The surface that the binder covers on this DUF2004 domain-containing protein is a set of strands bearing hydrophobic and charged side chains, bordered by largely acidic loops. The binder is a 64-residue miniprotein that meets it with two helices.

Target sequence: MEQFELPYFGKVDVDRLTEEQEYMEIDFQGRKVILMWFAEEINETYFQNAKTILDDLDTFDKNNLSLLYQEFDNSEDKTVLEYLEYHLEEMHEKFTKIIGDSSTKSEKTQKLLHALKLKAIAFHDDEIVPDYVLNQEISDQVLGIYINENLEKRIAWES

Starting binder: LKELYRIYEEMKSNIKRLIYAAIDAKEKVSGEDKEELQEIISELFRIQKEMRALYEELKRELEQ

The two are predicted to dock like this:
């Protein structure tokens, strides 16, 4: 029986089921990040995708942030912009430290954009979903990046 | 069929956010309350898995 080893989760069978921990909190860049395992049936492609991600979380995070920065400027899908504007409009006083003395809405949202942090990665059977947040002590709003088995990505504001 | 998928995705997201809240609450308590929150977290994981199984069954029946 073939066994695979994943960073953090340890050794798993190809048929992965049962005795793995459901989640764990890891230290990433001085912050707590939650790894959540929901997948019950995985194939080798899924395993290799998960391993690539877990082997180098720093690169994974940088690539995800780069995508979010690009999507901020997407005039046809304003999900990221609307997420940030919501926080500016509904919670402005709670983000004063990040916003500083910015004079325009565009400058303020840009500063919030660069304050996004990885909160968690959810490993589902058909997709892997890193979640990004501003300050979880202030906001429960989440930007999810949904990555399918072909590594195609979509962004959703999970409210 | 699109509506079923949309509803399932919302449920999946809501359960995940409940898990986040339960984990955060667990870190702020001790003793029996901490153990109860861990049981709730485990139940939320089980519910997520059961919801996926049900979704796949309904999807299969509707595609016939």
């Amino acid at each position: 029986m073939e066994q695979f080893e994943l960073p953090y989760f340890g050794k798993v069978d190809v048929d992965r089921l049962t005795e793995e921990q459901e989640y764990m909190e890891i230290d990433f860049q001085g912050r707590k990040v939650i790894l959540m395992w929901f997948a019950e049936e995985i194939n080798e492609t899924y395993f290799q995708n998960a391993k690539t991600i877990l082997d180098d979380l720093d690169t994974f995070d940088k690539n995800n942030l780069s995508l979010l920065y690009q999507e901020f400027d997407n005039s046809e899908d304003k999900t990221v912009l609307e997420y940030l504007e919501y926080h500016l409009e509904e919670m402005h006083e709670k983000f004063t430290k990040i916003i500083g003395d910015s004079s325009t809405k565009s400058e303020k949202t840009q500063k919030l954009l660069h304050a996004l942090k990885l909160k968690a990665i959810a490993f589902h059977d058909d997709e892997i979903v890193p979640d990004y947040v501003l300050n979880q002590e202030i906001s429960d709003q989440v930007l999810g990046i949904y990555i399918n088995e072909n590594l195609e990505k979509r962004i959703a504001w999970e409210s | 069929l699109k509506e079923l998928y949309r509803i399932y995705e919302e449920m999946k997201s809501n359960i995940k956010r409940l898990i986040y809240a339960a984990i955060d609450a667990k870190e702020k308590v001790s003793g029996e309350d901490k153990e109860e929150l861990q049981e709730i977290i485990s139940e939320l994981f089980r519910i997520q898995k059961e919801m996926r199984a049900l979704y796949e069954e309904l999807k299969r029946e509707l595609e016939q």

All structures and binding outcomes here come from computation, not measurement. Each candidate makes substitutions in the parent sequence, the best binder so far, and only improvements are carried forward.

## Candidate 1

What follows from pairing K16E in helix 1 with K49P in helix 2?

Result: The pair is predicted to be strongly deleterious. Binder Lys16 forms salt bridges with target Asp131 and Glu158, whereas glutamate puts a like charge beside Asp131. Pro49 loses contact with target Phe38 and may distort its helix. Either substitution could be responsible.

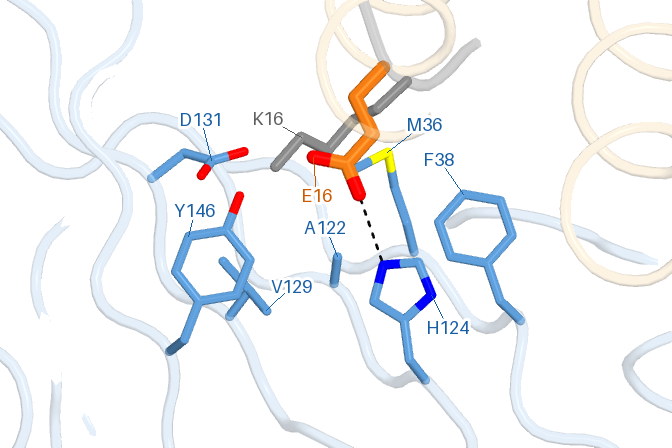
K16E near target Met36, His124 and Asp131, with the old side chain gray, the new one orange and target residues blue. Throughout, dashed lines are the polar contacts of just the one model drawn; the text follows the consensus of the predictions, so the two can differ.

## Candidate 2

What does S13A do in helix 1?

Result: It is predicted to be neutral. Alanine gives up serine's hydrogen bond to target Glu158 but still rests against that residue, suggesting that the hydroxyl is dispensable.

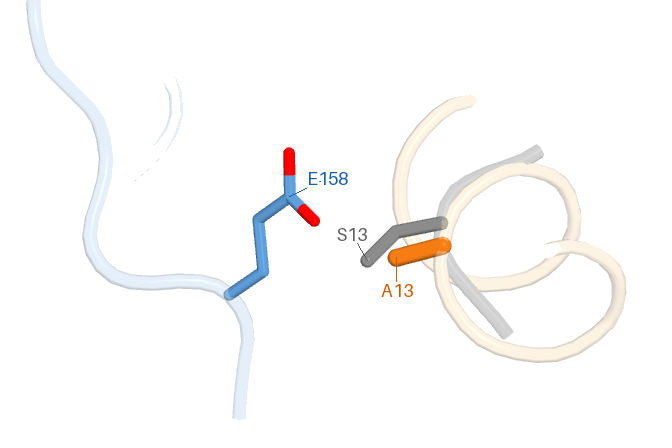
S13A beside target Glu158.

## Candidate 3

How does K26Y, farther along helix 1, fare?

Result: Predicted binding is essentially unchanged. Lysine's hydrogen bond to target Tyr23 disappears and tyrosine finds no lasting partner, so that bond appears to matter little.

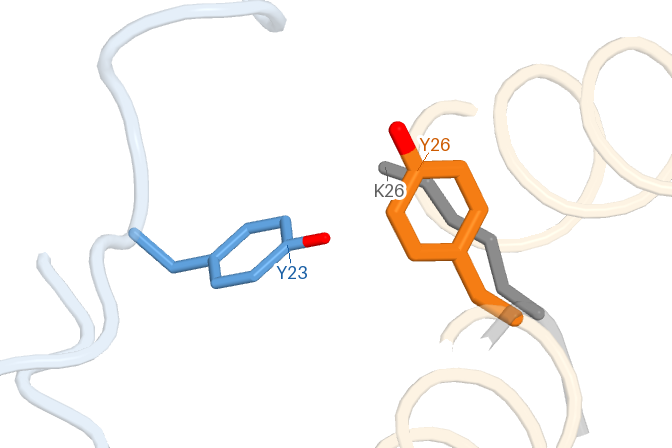
K26Y beside target Tyr23.

## Candidate 4

What is the effect of S42D in helix 2?

Result: The predicted effect is negative. Serine hydrogen-bonds to target Glu22, while aspartate makes no stable contact, plausibly because the two carboxylates repel.

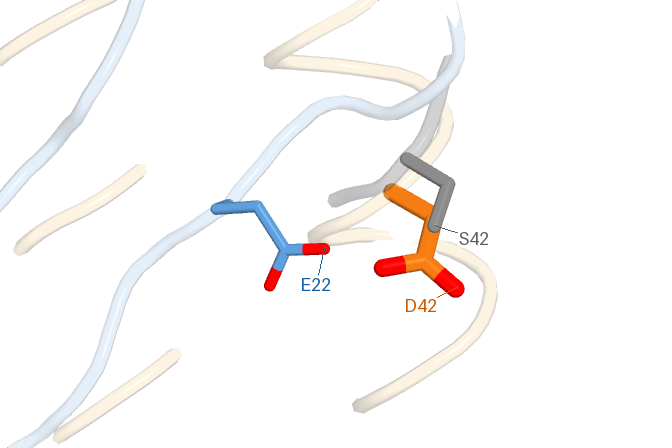
S42D beside target Glu22.

## Candidate 5

What happens when helix 1 takes both E9Q and Y20F?

Result: This candidate is expected to be a stronger binder and becomes the parent sequence. Binder Gln9 trades a salt bridge with target Arg154 for a hydrogen bond and removes a negative charge near target Glu127. Binder Phe20 loses the hydrogen bond to target Asp131 but still lies against Ile34, Met36, Lys119 and Ala120. Less repulsion or a more hydrophobic contact could explain the gain, but the two substitutions are not tested separately.

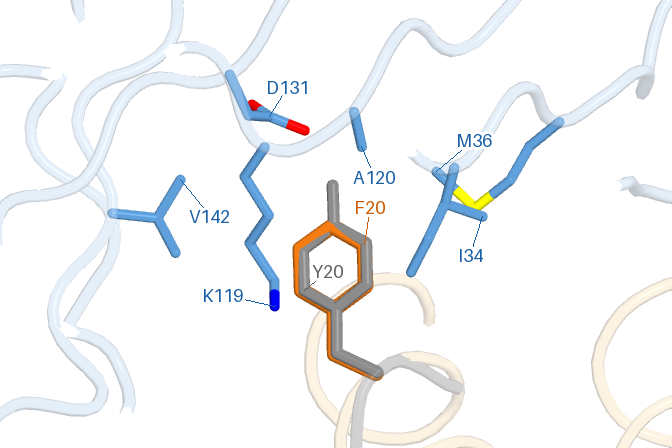
Y20F among target Ile34, Met36, Lys119, Ala120 and Asp131.

## Candidate 6

How does the larger polar side chain of S13N compare?

Result: The substitution is predicted to be neutral. Asparagine stays against target Glu158 and moves its hydrogen bond from there to target Tyr146, apparently an even exchange.

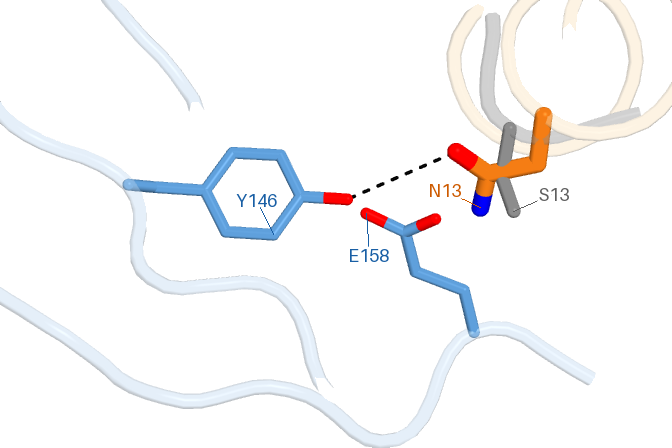
S13N with target Tyr146 and Glu158.

## Candidate 7

What comes of adding an aromatic ring to each helix with K26F and K49F?

Result: A weaker binder is expected. Binder Phe26 cannot hydrogen-bond to target Tyr23, while Phe49 keeps lysine's contacts with target Phe38 and Glu40. Binder Gln38 and Ser42 also lose hydrogen bonds. The neutral K26Y loses the same bonds, which points tentatively to the removal of positive charge near target Glu40.

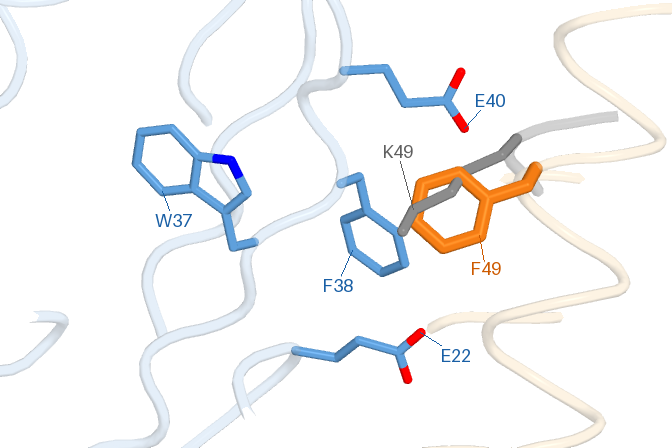
K49F near target Glu22, Trp37, Phe38 and Glu40.

## Candidate 8

How does the interface respond to F45T in helix 2?

Result: The predicted effect is strongly negative. Binder Phe45 spans target Glu22, Tyr23, Met36 and Phe38. Threonine reaches only Glu22 and Phe38, probably leaving the hydrophobic patch poorly covered, and hydrogen bonds from binder Gln38 and Ser42 are lost too.

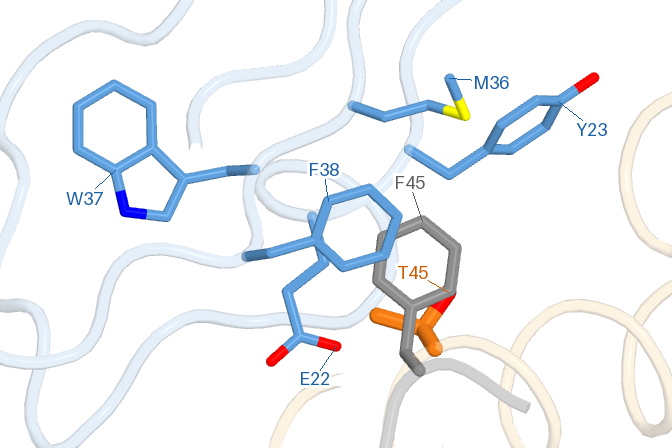
F45T facing target Glu22, Tyr23, Met36 and Phe38.

## Candidate 9

What does the branched side chain of K26I bring?

Result: It is predicted to be neutral. Isoleucine only grazes target Tyr23, again suggesting that lysine's hydrogen bond there is optional.

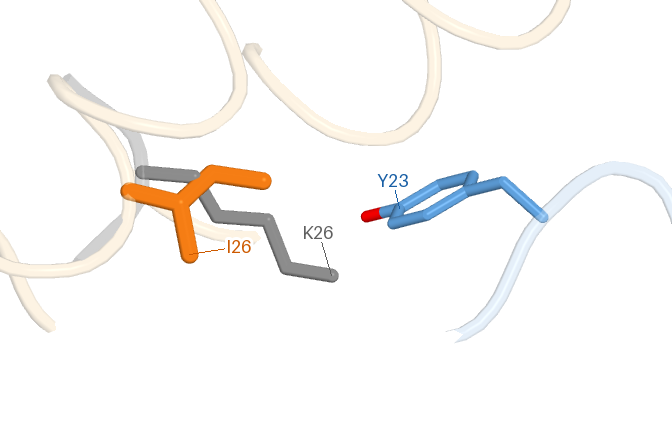
K26I beside target Tyr23.

## Candidate 10

What follows from R46Q in helix 2?

Result: No appreciable change in binding is predicted. Neither arginine nor glutamine holds a consistent contact with the target in this comparison, so there seems little to gain or lose.

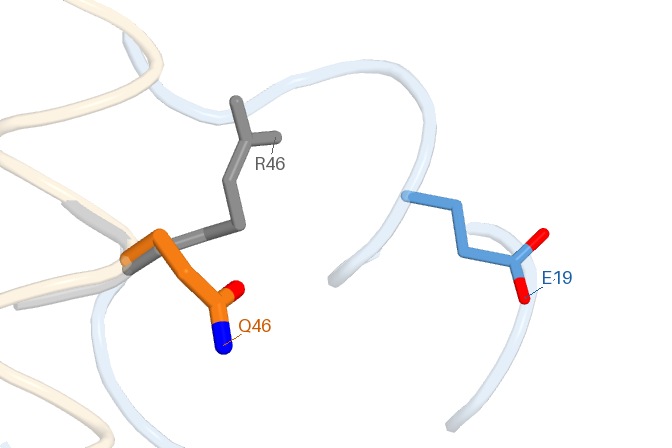
R46Q near target Glu19.

## Candidate 11

How does K16A fare on its own?

Result: It is expected to be a much weaker binder. Alanine touches target Phe38 but gives up lysine's packing against Met36 and its salt bridges with Asp131 and Glu158. This suggests that binder position 16 needs a long, positive side chain, consistent with the candidate containing K16E.

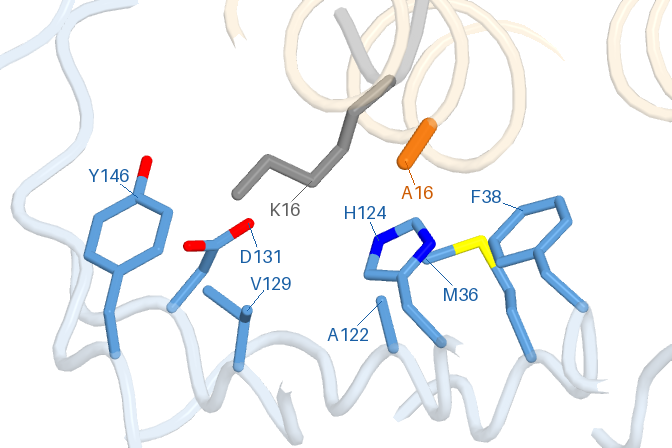
K16A among target Met36, Phe38 and Asp131.

## Candidate 12

What happens when Q9E accompanies I19P?

Result: The combination is predicted to be strongly deleterious. In the parent sequence, Gln9 hydrogen-bonds to target Arg154 and Ile19 leans on target Phe38. The candidate cannot be placed reliably on the target, so its contacts are unknown. Proline may disrupt helix 1, a likelier cause than the glutamate that the starting binder already accommodates.

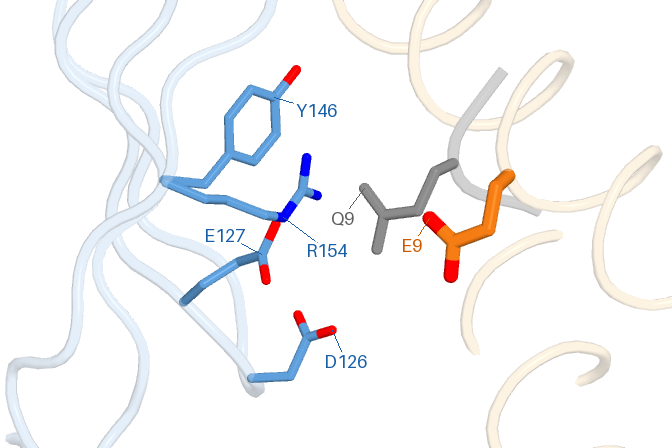
Q9E, overlaid on the parent sequence's pose, near target Asp126, Glu127, Tyr146 and Arg154.

## Candidate 13

What do F45V and K49E, one helical turn apart, do together?

Result: Their predicted effect is strongly negative. Valine retains target Phe38 but no longer reaches Glu22, Tyr23 or Met36, and binder Glu49 brings a like charge close to target Glu40. The lost coverage echoes F45T, though repulsion may contribute too. New salt bridges from binder Asp24 and Lys26 apparently do not compensate.

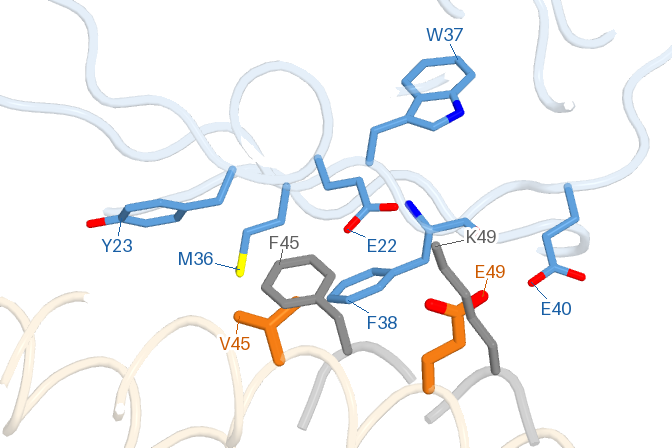
F45V and K49E facing target Tyr23, Met36, Phe38 and Glu40.

## Candidate 14

What does exchanging one basic residue for another, K16R, do?

Result: It is predicted to be beneficial and joins the parent sequence. Arginine keeps the contact with target Met36 and the salt bridge to Asp131. It loses the bridge to target Glu158 but adds packing against Phe38 and Val129 and a hydrogen bond to Tyr146. Its broad guanidinium group probably fills this site better while preserving the charge.

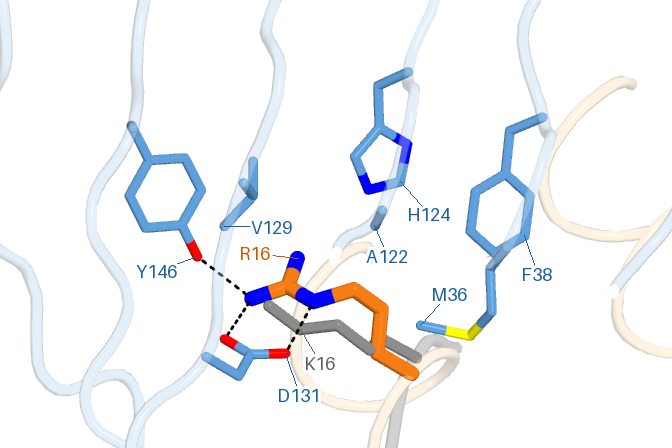
K16R among target Met36, Phe38, Val129, Asp131 and Tyr146.

## Candidate 15

How does the neighboring substitution R17Q fare?

Result: It is predicted to be neutral. Glutamine loses arginine's salt bridge and backbone hydrogen bond with target Asp140, yet stays against Val142. A new hydrogen bond to the backbone of target Glu158 may offset the loss.

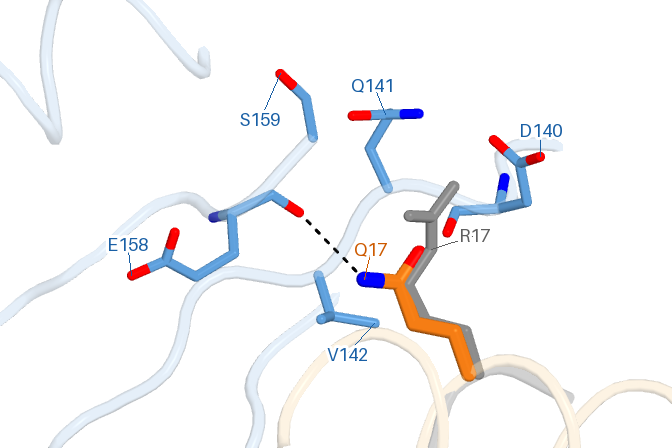
R17Q near target Asp140, Val142 and Glu158.

## Candidate 16

What is the effect of Q9R in helix 1?

Result: The predicted effect is positive, and the substitution is kept. In place of glutamine's hydrogen bond to target Arg154, arginine lies along target Tyr146, Ala156 and Glu158 and forms a salt bridge with Glu158. Binder Tyr5 also gains a hydrogen bond to target Glu127. These gains seem to outweigh the nearby positive charge of target Arg154.

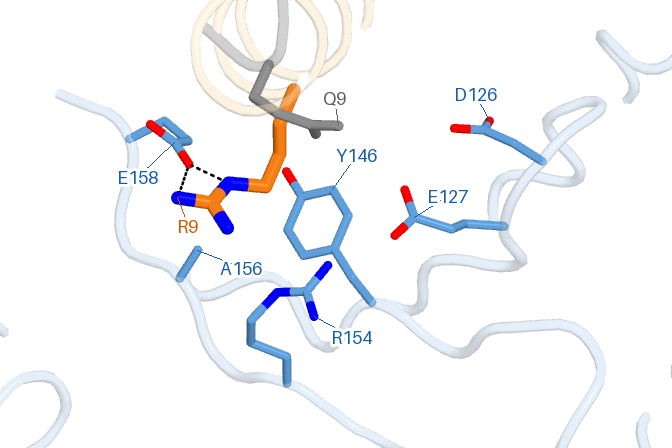
Q9R among target Tyr146, Arg154, Ala156 and Glu158.

## What the predictions favor

The best design overall carries E9R, K16R and Y20F relative to the start. It is expected to be a much stronger binder, and its interface is modelled with confidence.

Final binder: LKELYRIYREMKSNIRRLIFAAIDAKEKVSGEDKEELQEIISELFRIQKEMRALYEELKRELEQ

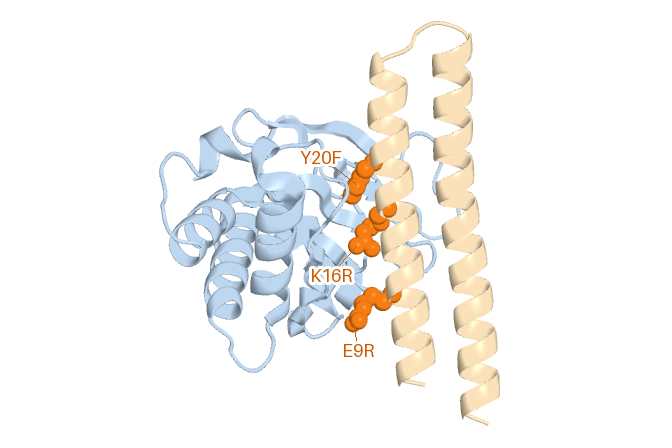
The final complex, with the target pale blue, the binder pale orange and the side chains of E9R, K16R and Y20F as orange spheres.

The predictions favor a binder that covers the target's hydrophobic patch and meets the surrounding acids with long, basic side chains. Binder positions 16 and 45 are the clearest anchors. Position 16 needs a positive charge that reaches target Asp131, preferably from arginine, and position 45 suits a large aromatic ring across target Tyr23, Met36 and Phe38. Arginine is also favored at position 9, beside target Glu158. Phenylalanine fits at position 20, over target Ile34 and Met36, although its separate contribution is unknown.

Binder positions 13, 17, 26 and 46 tolerate the single substitutions tried. The predictions disfavor small side chains at positions 16 and 45 and aspartate at 42. On the less certain evidence of paired substitutions, they also favor keeping Lys49 and avoiding glutamate at 16 and proline within either helix.